Substitutions in a nanobody directed at a DUF2007 domain-containing protein

Target, a DUF2007 domain-containing protein from Alphaproteobacteria: MKEVLRTNDPVKLSYAQSLLRDADIEPIVLDQGMSSMYGGGLPMIRARIMVIDEDAWRAGELLAELREDEA

Starting nanobody: QVQLQESGGGLVQAGGSLRLSCAAAGRLDSNYVVGWFRQAPGKEREFVGTMNWRNGRTYYADSVKGRFIISRDNAKNTVYLQMNSLKPEDTAVYYCAALDLRSRRREDSSYWGQGTQVTVSS

In silico complex, binder last:
């Protein structure tokens, strides 16, 4: 499996999944419950959208505009 | 800088309909996705649906497909959620949110409304 998006923005996360499913690419979301505003004050763990290796290229192209800057 | 305000919530009997409005202060342009989310008591916030502002394309959660319709009025800078065939499990606070697709920040960069309560009675 490969990571195609990492975000803690709930709108972006939901929209990305919608784009993938519309293209018949099944997303698997990891770490969605790990993002917290309370426990450290920082969203250090962002949710990750994973796809199977065979879908990674298409998924990456579909989600290209949603990518976030590296810290 | 978009400020969002939901309205139109209330009490309705099962099988009924409601239309929620989300008015934006600040013009939404072709770079935004607008979405509806809801949170029922004791549950996590869940996705309801989104609309891409550029092309009007919509996506819905399976639980509301065929019953809820997202629409917009560009002149009023307003997004609507038409909720039909309402069920008690649709009871929740409904939020609208807007994402600027050009934002590349690692933080939550969406703008959120304060929410409006929808209660569906048996």
């Amino acid at each position: 499996m490969k990571e195609v998006l990492r975000t803690n923005d709930p709108v972006k996360l939901s929209y990305a999944q919608s784009l993938l499913r519309d293209a018949d690419i099944e997303p698997i979301v990891l770490d969605q419950g790990m993002s917290s505003m309370y426990g450290g004050g920082l969203p250090m763990i962002r949710a990750r959208i994973m796809v199977i290796d065979e879908d990674a290229w298409r998924a990456g192209e579909l989600l290209a505009e949603l990518r976030e800057d590296e810290a | 800088q978009v400020q969002l305000q939901e309205s139109g919530g209330g009490l309705v009997q099962a099988g009924g309909s409601l239309r929620l409005s989300c008015a934006a202060a600040g013009r939404l342009d072709s770079n935004y996705v607008v979405g509806w989310f809801r949170q029922a008591p004791g549950k996590e916030r869940e996705f309801v649906g989104t609309m891409n502002w550029r092309n009007g394309r919509t996506y819905y959660a399976d639980s509301v497909k065929g019953r809820f319709i997202i629409s917009r009025d560009n002149a009023k800078n307003t997004v609507y959620l038409q909720m039909n065939s309402l069920k008690p499990e649709d009871t929740a606070v409904y939020y609208c949110a807007a994402l600027d697709l050009r934002s590349r920040r690692r933080e939550d960069s969406s703008y959120w409304g304060q929410g409006t309560q929808v209660t569906v009675s048996s």

The site comprises a target helix spanning P10 to D22, the preceding N8 and D9, loop residues G39, G40 and R46, and an acidic stretch from E65 to E70. Numbering is sequential along each chain, without an antibody scheme, and residues below belong to the nanobody unless marked as the target's. All structures and binding effects are computed predictions, not laboratory measurements. Each design is compared with its parent, the best design so far.

Design 1 combines L99D, R106L and S110N in CDR3. L99 touches target V11 and K12, R106 lies against target R46 and D69 to A71, and S110 meets target D9 and V11. When these substitutions enter the parent, predicted binding declines. D99 sits near target D9, L106 keeps only target R46, and N110 loses target V11. Charge repulsion and lost packing may both contribute.

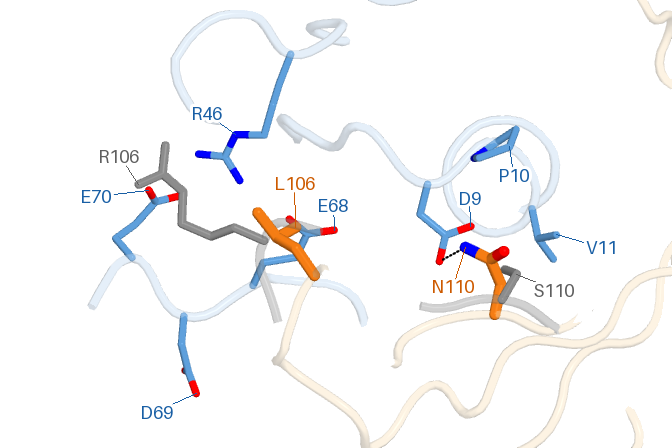
R106L and S110N near target D9, V11 and R46, with old side chains gray, new ones orange and target residues blue. In every panel, a dashed line is a polar contact in that particular model; only those that persist from model to model count as bonds in the text.

Design 2 carries L101F, enlarging a CDR3 leucine that rests on target Y15. The result is poorer predicted binding. F101 meets target E65 and L66 instead, and R104 loses its backbone hydrogen bond with target D69, suggesting that the ring fits less well than leucine.

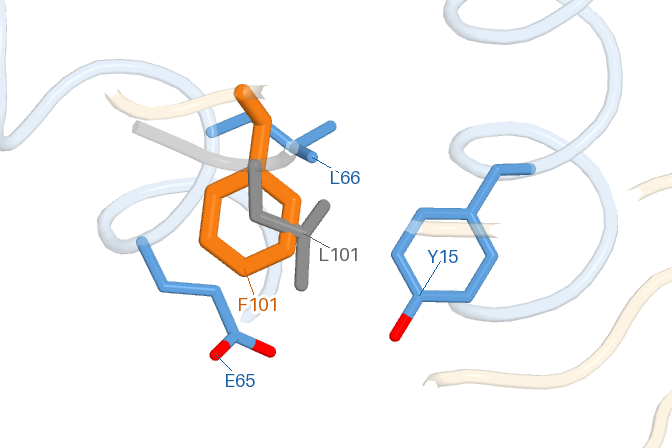
L101F with target Y15, E65 and L66.

Design 3 combines Y59S, D108E and S109G. Y59 in CDR2 covers target Y15, S18, L19 and D22, while D108 and S109 hydrogen-bond to target N8 and D9, respectively. Relative to the parent, this is a poorer predicted binder. S59 only bonds to target D22, and the other two largely disengage, so lost packing and hydrogen bonds are plausible causes.

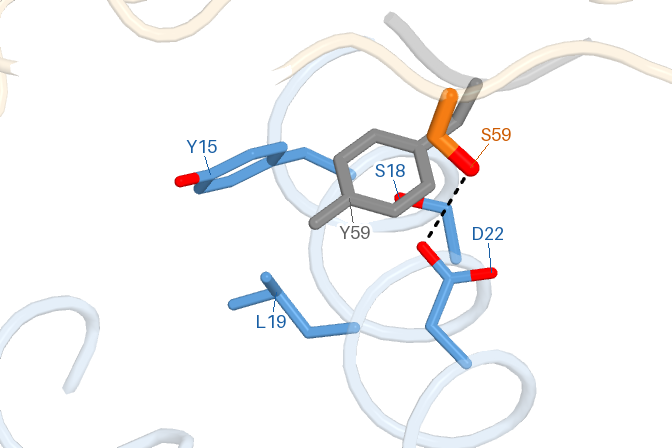
Y59S with target Y15, S18, L19 and D22.

Design 4 introduces Y59N, L99A and R106Y, replacing two residues on the target helix and one against its acidic tail. The modelled hold becomes far looser. No reliable binding arrangement emerges; shrinking two packing side chains may be responsible, but their effects cannot be separated from R106Y.

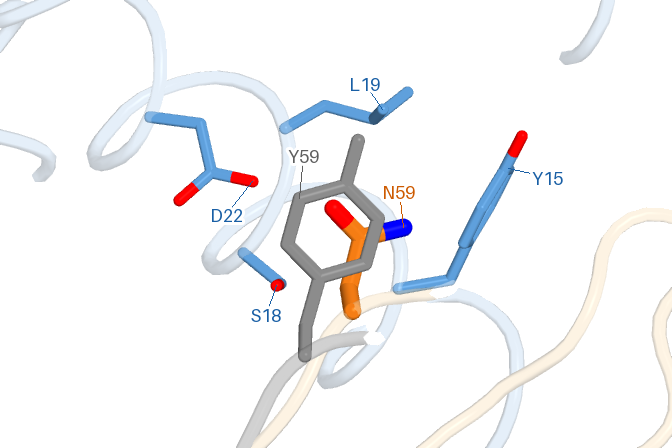
Y59N with target Y15, S18, L19 and D22.

Design 5 tests S110Y, where serine hydrogen-bonds to target D9 and touches target V11. With tyrosine introduced, predicted binding falls sharply. The nanobody cannot be placed with confidence, probably because this snug polar position has no room for a ring.

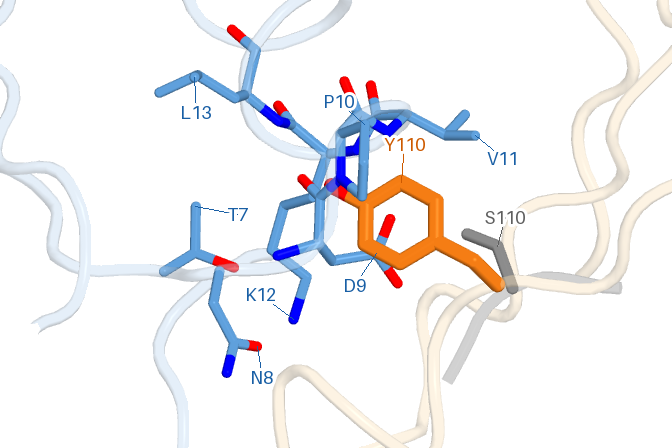
S110Y overlaid on the parent's pose, near target D9, P10 and V11.

Design 6 combines R57L, D108S and S110D. R57 in CDR2 forms a salt bridge with target D22, and the others engage the target's N8 and D9 loop. The outcome is much poorer predicted binding, with no dependable pose. An aspartate beside target D9 is one possible cause.

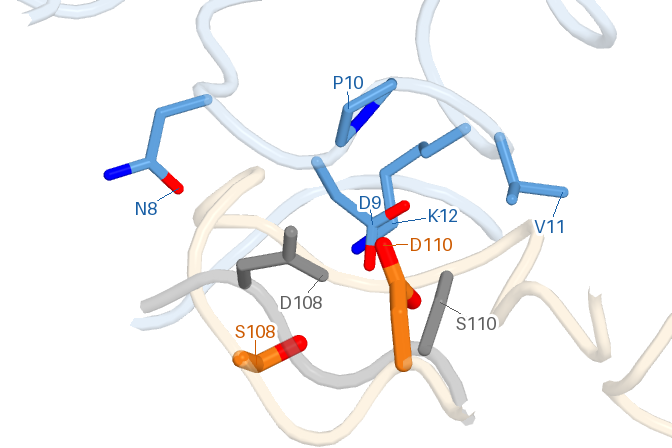
S110D and D108S overlaid on the parent's pose, near target N8 to K12.

Design 7 carries V33S, at a CDR1 valine that contacts target Y15. It is predicted to be a far poorer binder than the parent. The nanobody docks differently, with S33 hydrogen-bonded to target E61, which suggests that the original arrangement depends on nonpolar contact here.

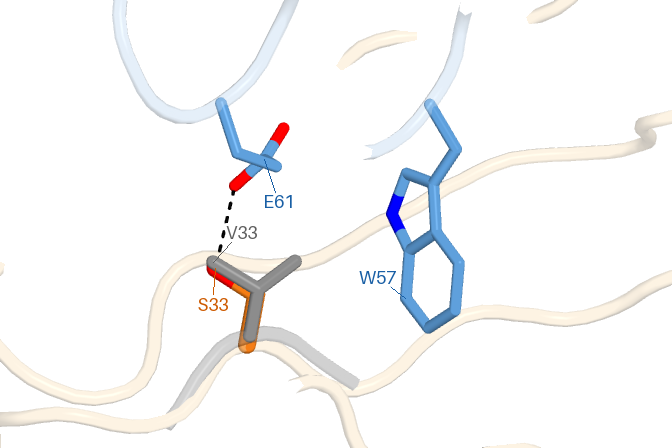
V33S near target W57 and E61, with the parent overlaid on the new pose.

Design 8 applies R57K to the arginine paired with target D22. The predicted hold stays about as it was, and the parent is kept. Lysine forms the same salt bridge, so either cation appears adequate.

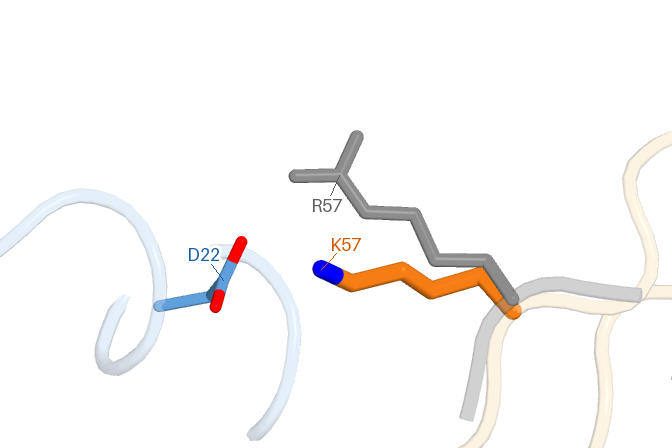
R57K with target D22.

Design 9 tests N52F, replacing a CDR2 hydrogen-bond partner of target Y15. On its introduction, predicted binding drops steeply. No pose is well supported; phenylalanine cannot supply the side-chain hydrogen bond and may crowd the tyrosine.

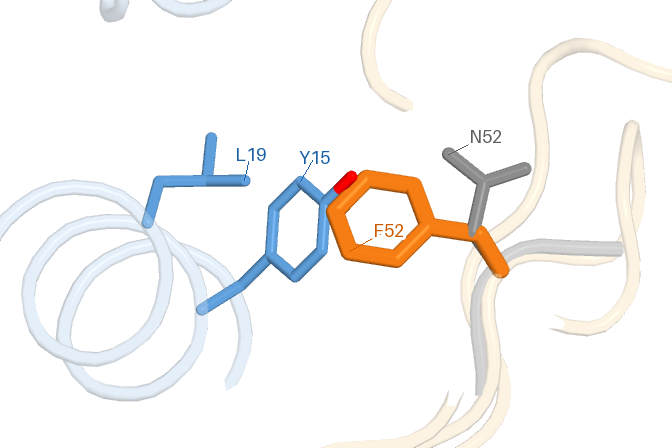
N52F overlaid on the parent's pose, near target Y15 and L19.

Design 10 combines Y59I and L101M, both at contacts with target Y15, and S109R, at a contact with target D9. The net effect is far poorer predicted binding. The placement is uncertain, perhaps because helix and loop contacts are disturbed together.

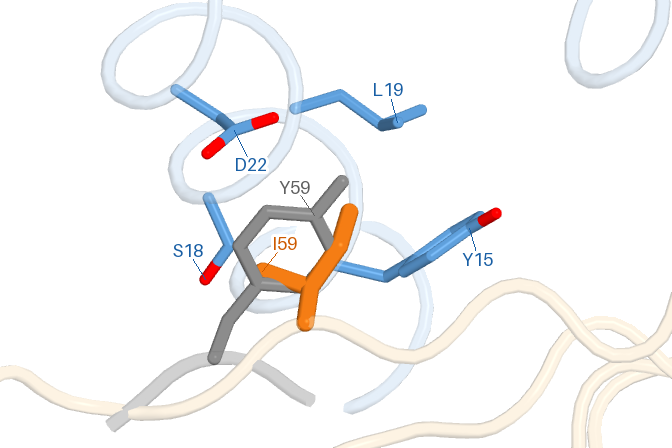
Y59I with target Y15, S18, L19 and D22.

Design 11 carries D108Y, removing an acid that bonds to target N8 and lies near the like-charged target D9. It is a roughly equivalent predicted binder and is not kept. Y108 rests against target D9 and P10; new packing and relieved repulsion may offset the lost hydrogen bond.

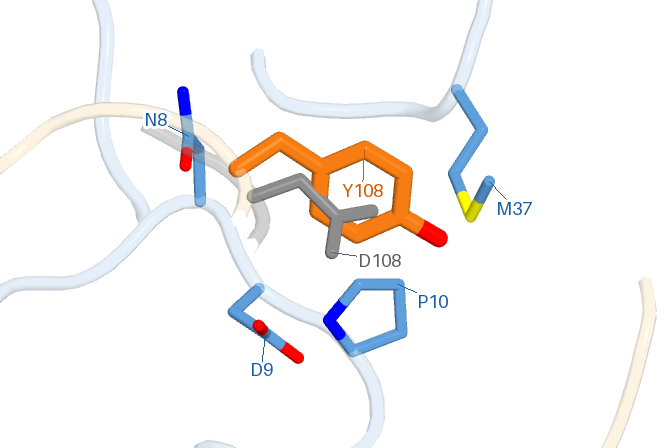
D108Y with target N8, D9, P10 and M37.

Design 12 combines R104K, E107G and D108I in CDR3. R104 bonds to the backbone of target R67 and forms a salt bridge with target D69, E107 grazes target N8, and D108 meets target N8 and D9. The predicted hold is tighter, and this design becomes the parent. K104 gives up the salt bridge, keeps a backbone bond with target D69 and bonds to the backbone of target E65. I108 contacts target P10, while G107 makes only glancing contacts. Shedding two acids near an acidic surface may help, though no single substitution can be credited.

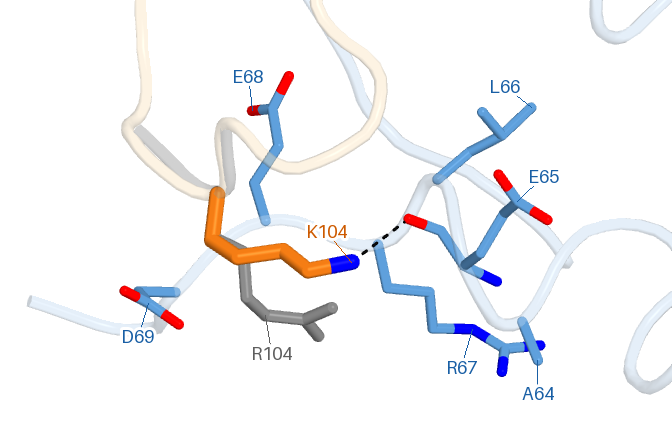
R104K with target A64 to D69.

Design 13 introduces V33I and N52K at contacts with target Y15, plus R57D, where arginine now only brushes target D22. With these in the new parent, predicted binding declines. I33 retains its contact, but K52 scarcely reaches the tyrosine and D57 has no stable partner. Losing the N52 hydrogen bond may contribute, as may placing an acid near target D22.

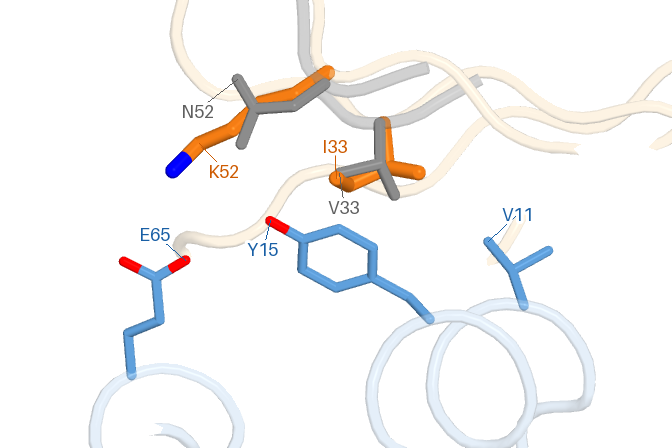
V33I and N52K with target V11, Y15 and E65.

Design 14 combines V33A and N52L, again beside target Y15, with I108S, at the contact with target P10. The result is much poorer predicted binding. A33 and L52 still touch the tyrosine, and L52 adds target L19, but the N52 hydrogen bond is gone and Y59 leaves the ring. S108 only skims target D9. These losses probably add up.

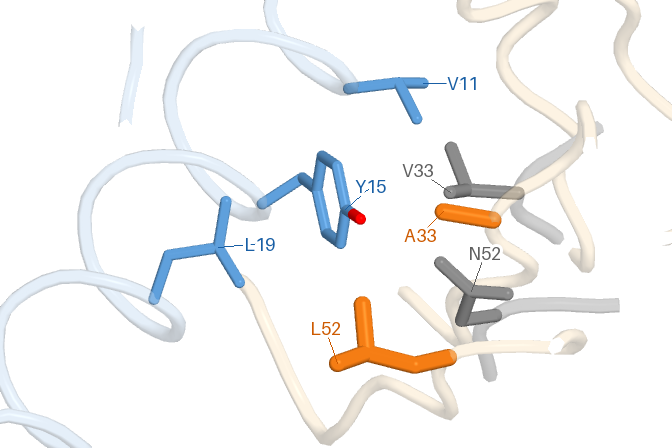
N52L and V33A with target V11, Y15 and L19.

Design 15 tests L99K, at the leucine against target V11 and K12. Relative to the parent, it is a far poorer predicted binder. K99 gains a salt bridge with target D9 but approaches the positive target K12. Repulsion and the cost of burying a charge likely outweigh the new pairing.

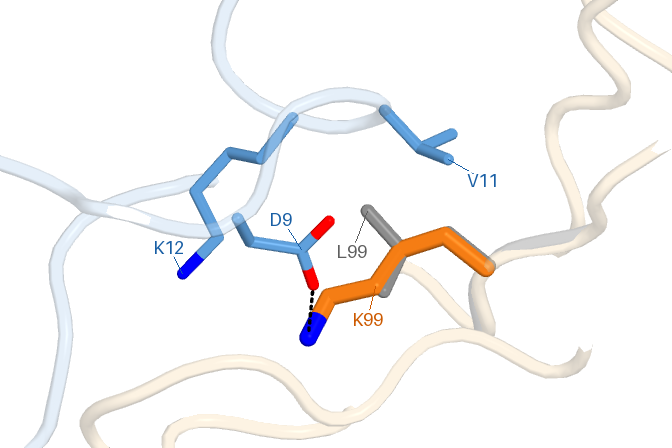
L99K with target D9, V11 and K12.

Design 16 carries W53L, at a CDR2 residue with no persistent target contact. The modelled hold tightens, and this design becomes the parent. Leucine has no stable contact either, so the contacts do not explain the gain.

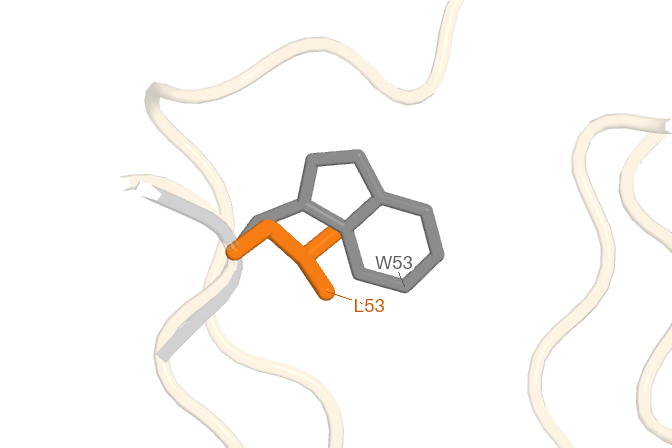
W53L, with no target residue close enough to draw.

Design 17 tests S109Y, at a serine joined to target D9 by a backbone hydrogen bond. When it enters the parent, predicted binding deteriorates greatly. No convincing pose remains, suggesting that a bulky ring prevents this part of CDR3 from seating.

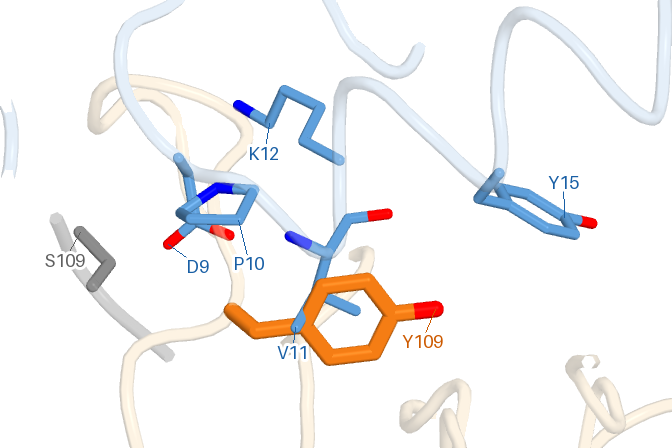
S109Y overlaid on the parent's pose, near target D9, K12 and Y15.

Design 18 revisits R57K, in a parent whose R57 has no lasting target contact. Predicted binding is essentially unaffected, and the parent stays. K57 restores the salt bridge with target D22, which therefore seems to contribute little.

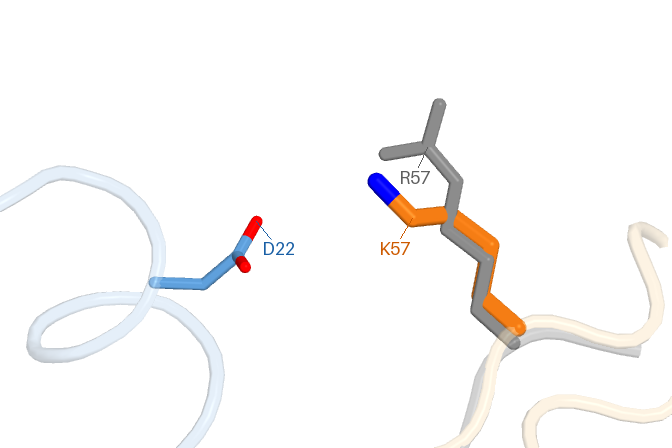
R57K beside target D22.

Design 19 combines N52V, G107N and S109K. N52 bonds to target Y15, G107 grazes target N8, D9 and E68, and S109 bonds to target D9. The design is expected to bind less well than the parent. V52 keeps only packing on the tyrosine, N107 brushes target P43, and K109 hardly meets target D9. The missing hydrogen bonds are a likely cause.

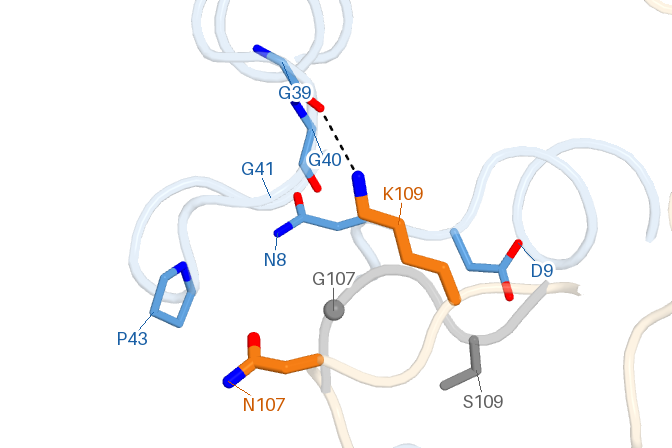
S109K and G107N with target N8, D9, G40 and P43.

The best design overall is design 16, which carries W53L, R104K, E107G and D108I and has a confidently modelled interface. It is predicted to bind far better than the starting nanobody.

Final sequence: QVQLQESGGGLVQAGGSLRLSCAAAGRLDSNYVVGWFRQAPGKEREFVGTMNLRNGRTYYADSVKGRFIISRDNAKNTVYLQMNSLKPEDTAVYYCAALDLRSKRRGISSYWGQGTQVTVSS

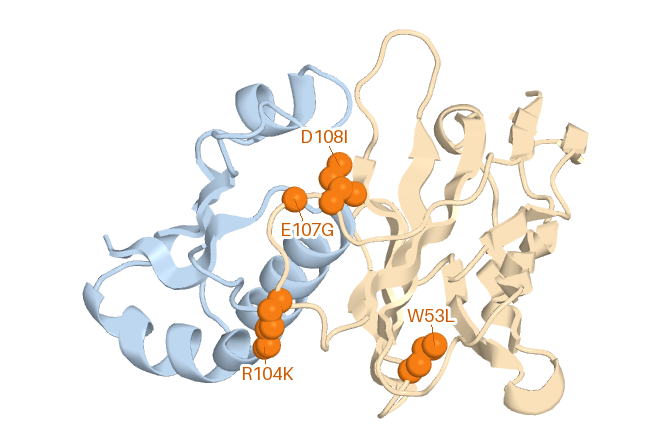
The final complex, with the target pale blue, the nanobody pale orange and side chains that differ from the start as orange spheres.

The predictions favor a binder that surrounds target Y15 with aliphatic V33 and L101 and hydrogen-bonding N52, and that covers target V11 with an uncharged leucine at 99. Aromatic Y59 lies along the target helix, although it is only varied alongside other positions. Framework F37, F47 and W112, which are never varied, complete the packing. Small serines at 109 and 110 appear best suited to the loop at target D9.

The predictions also favor K104, G107 and I108 as a set, with I108 resting on target G40 in the final complex, and leucine at 53 for reasons that remain unclear. Position 57 accepts arginine or lysine. The changes to avoid are bulky rings at 52, 101, 109 or 110, a polar serine at 33, and charge at 99, even when it offers a salt bridge.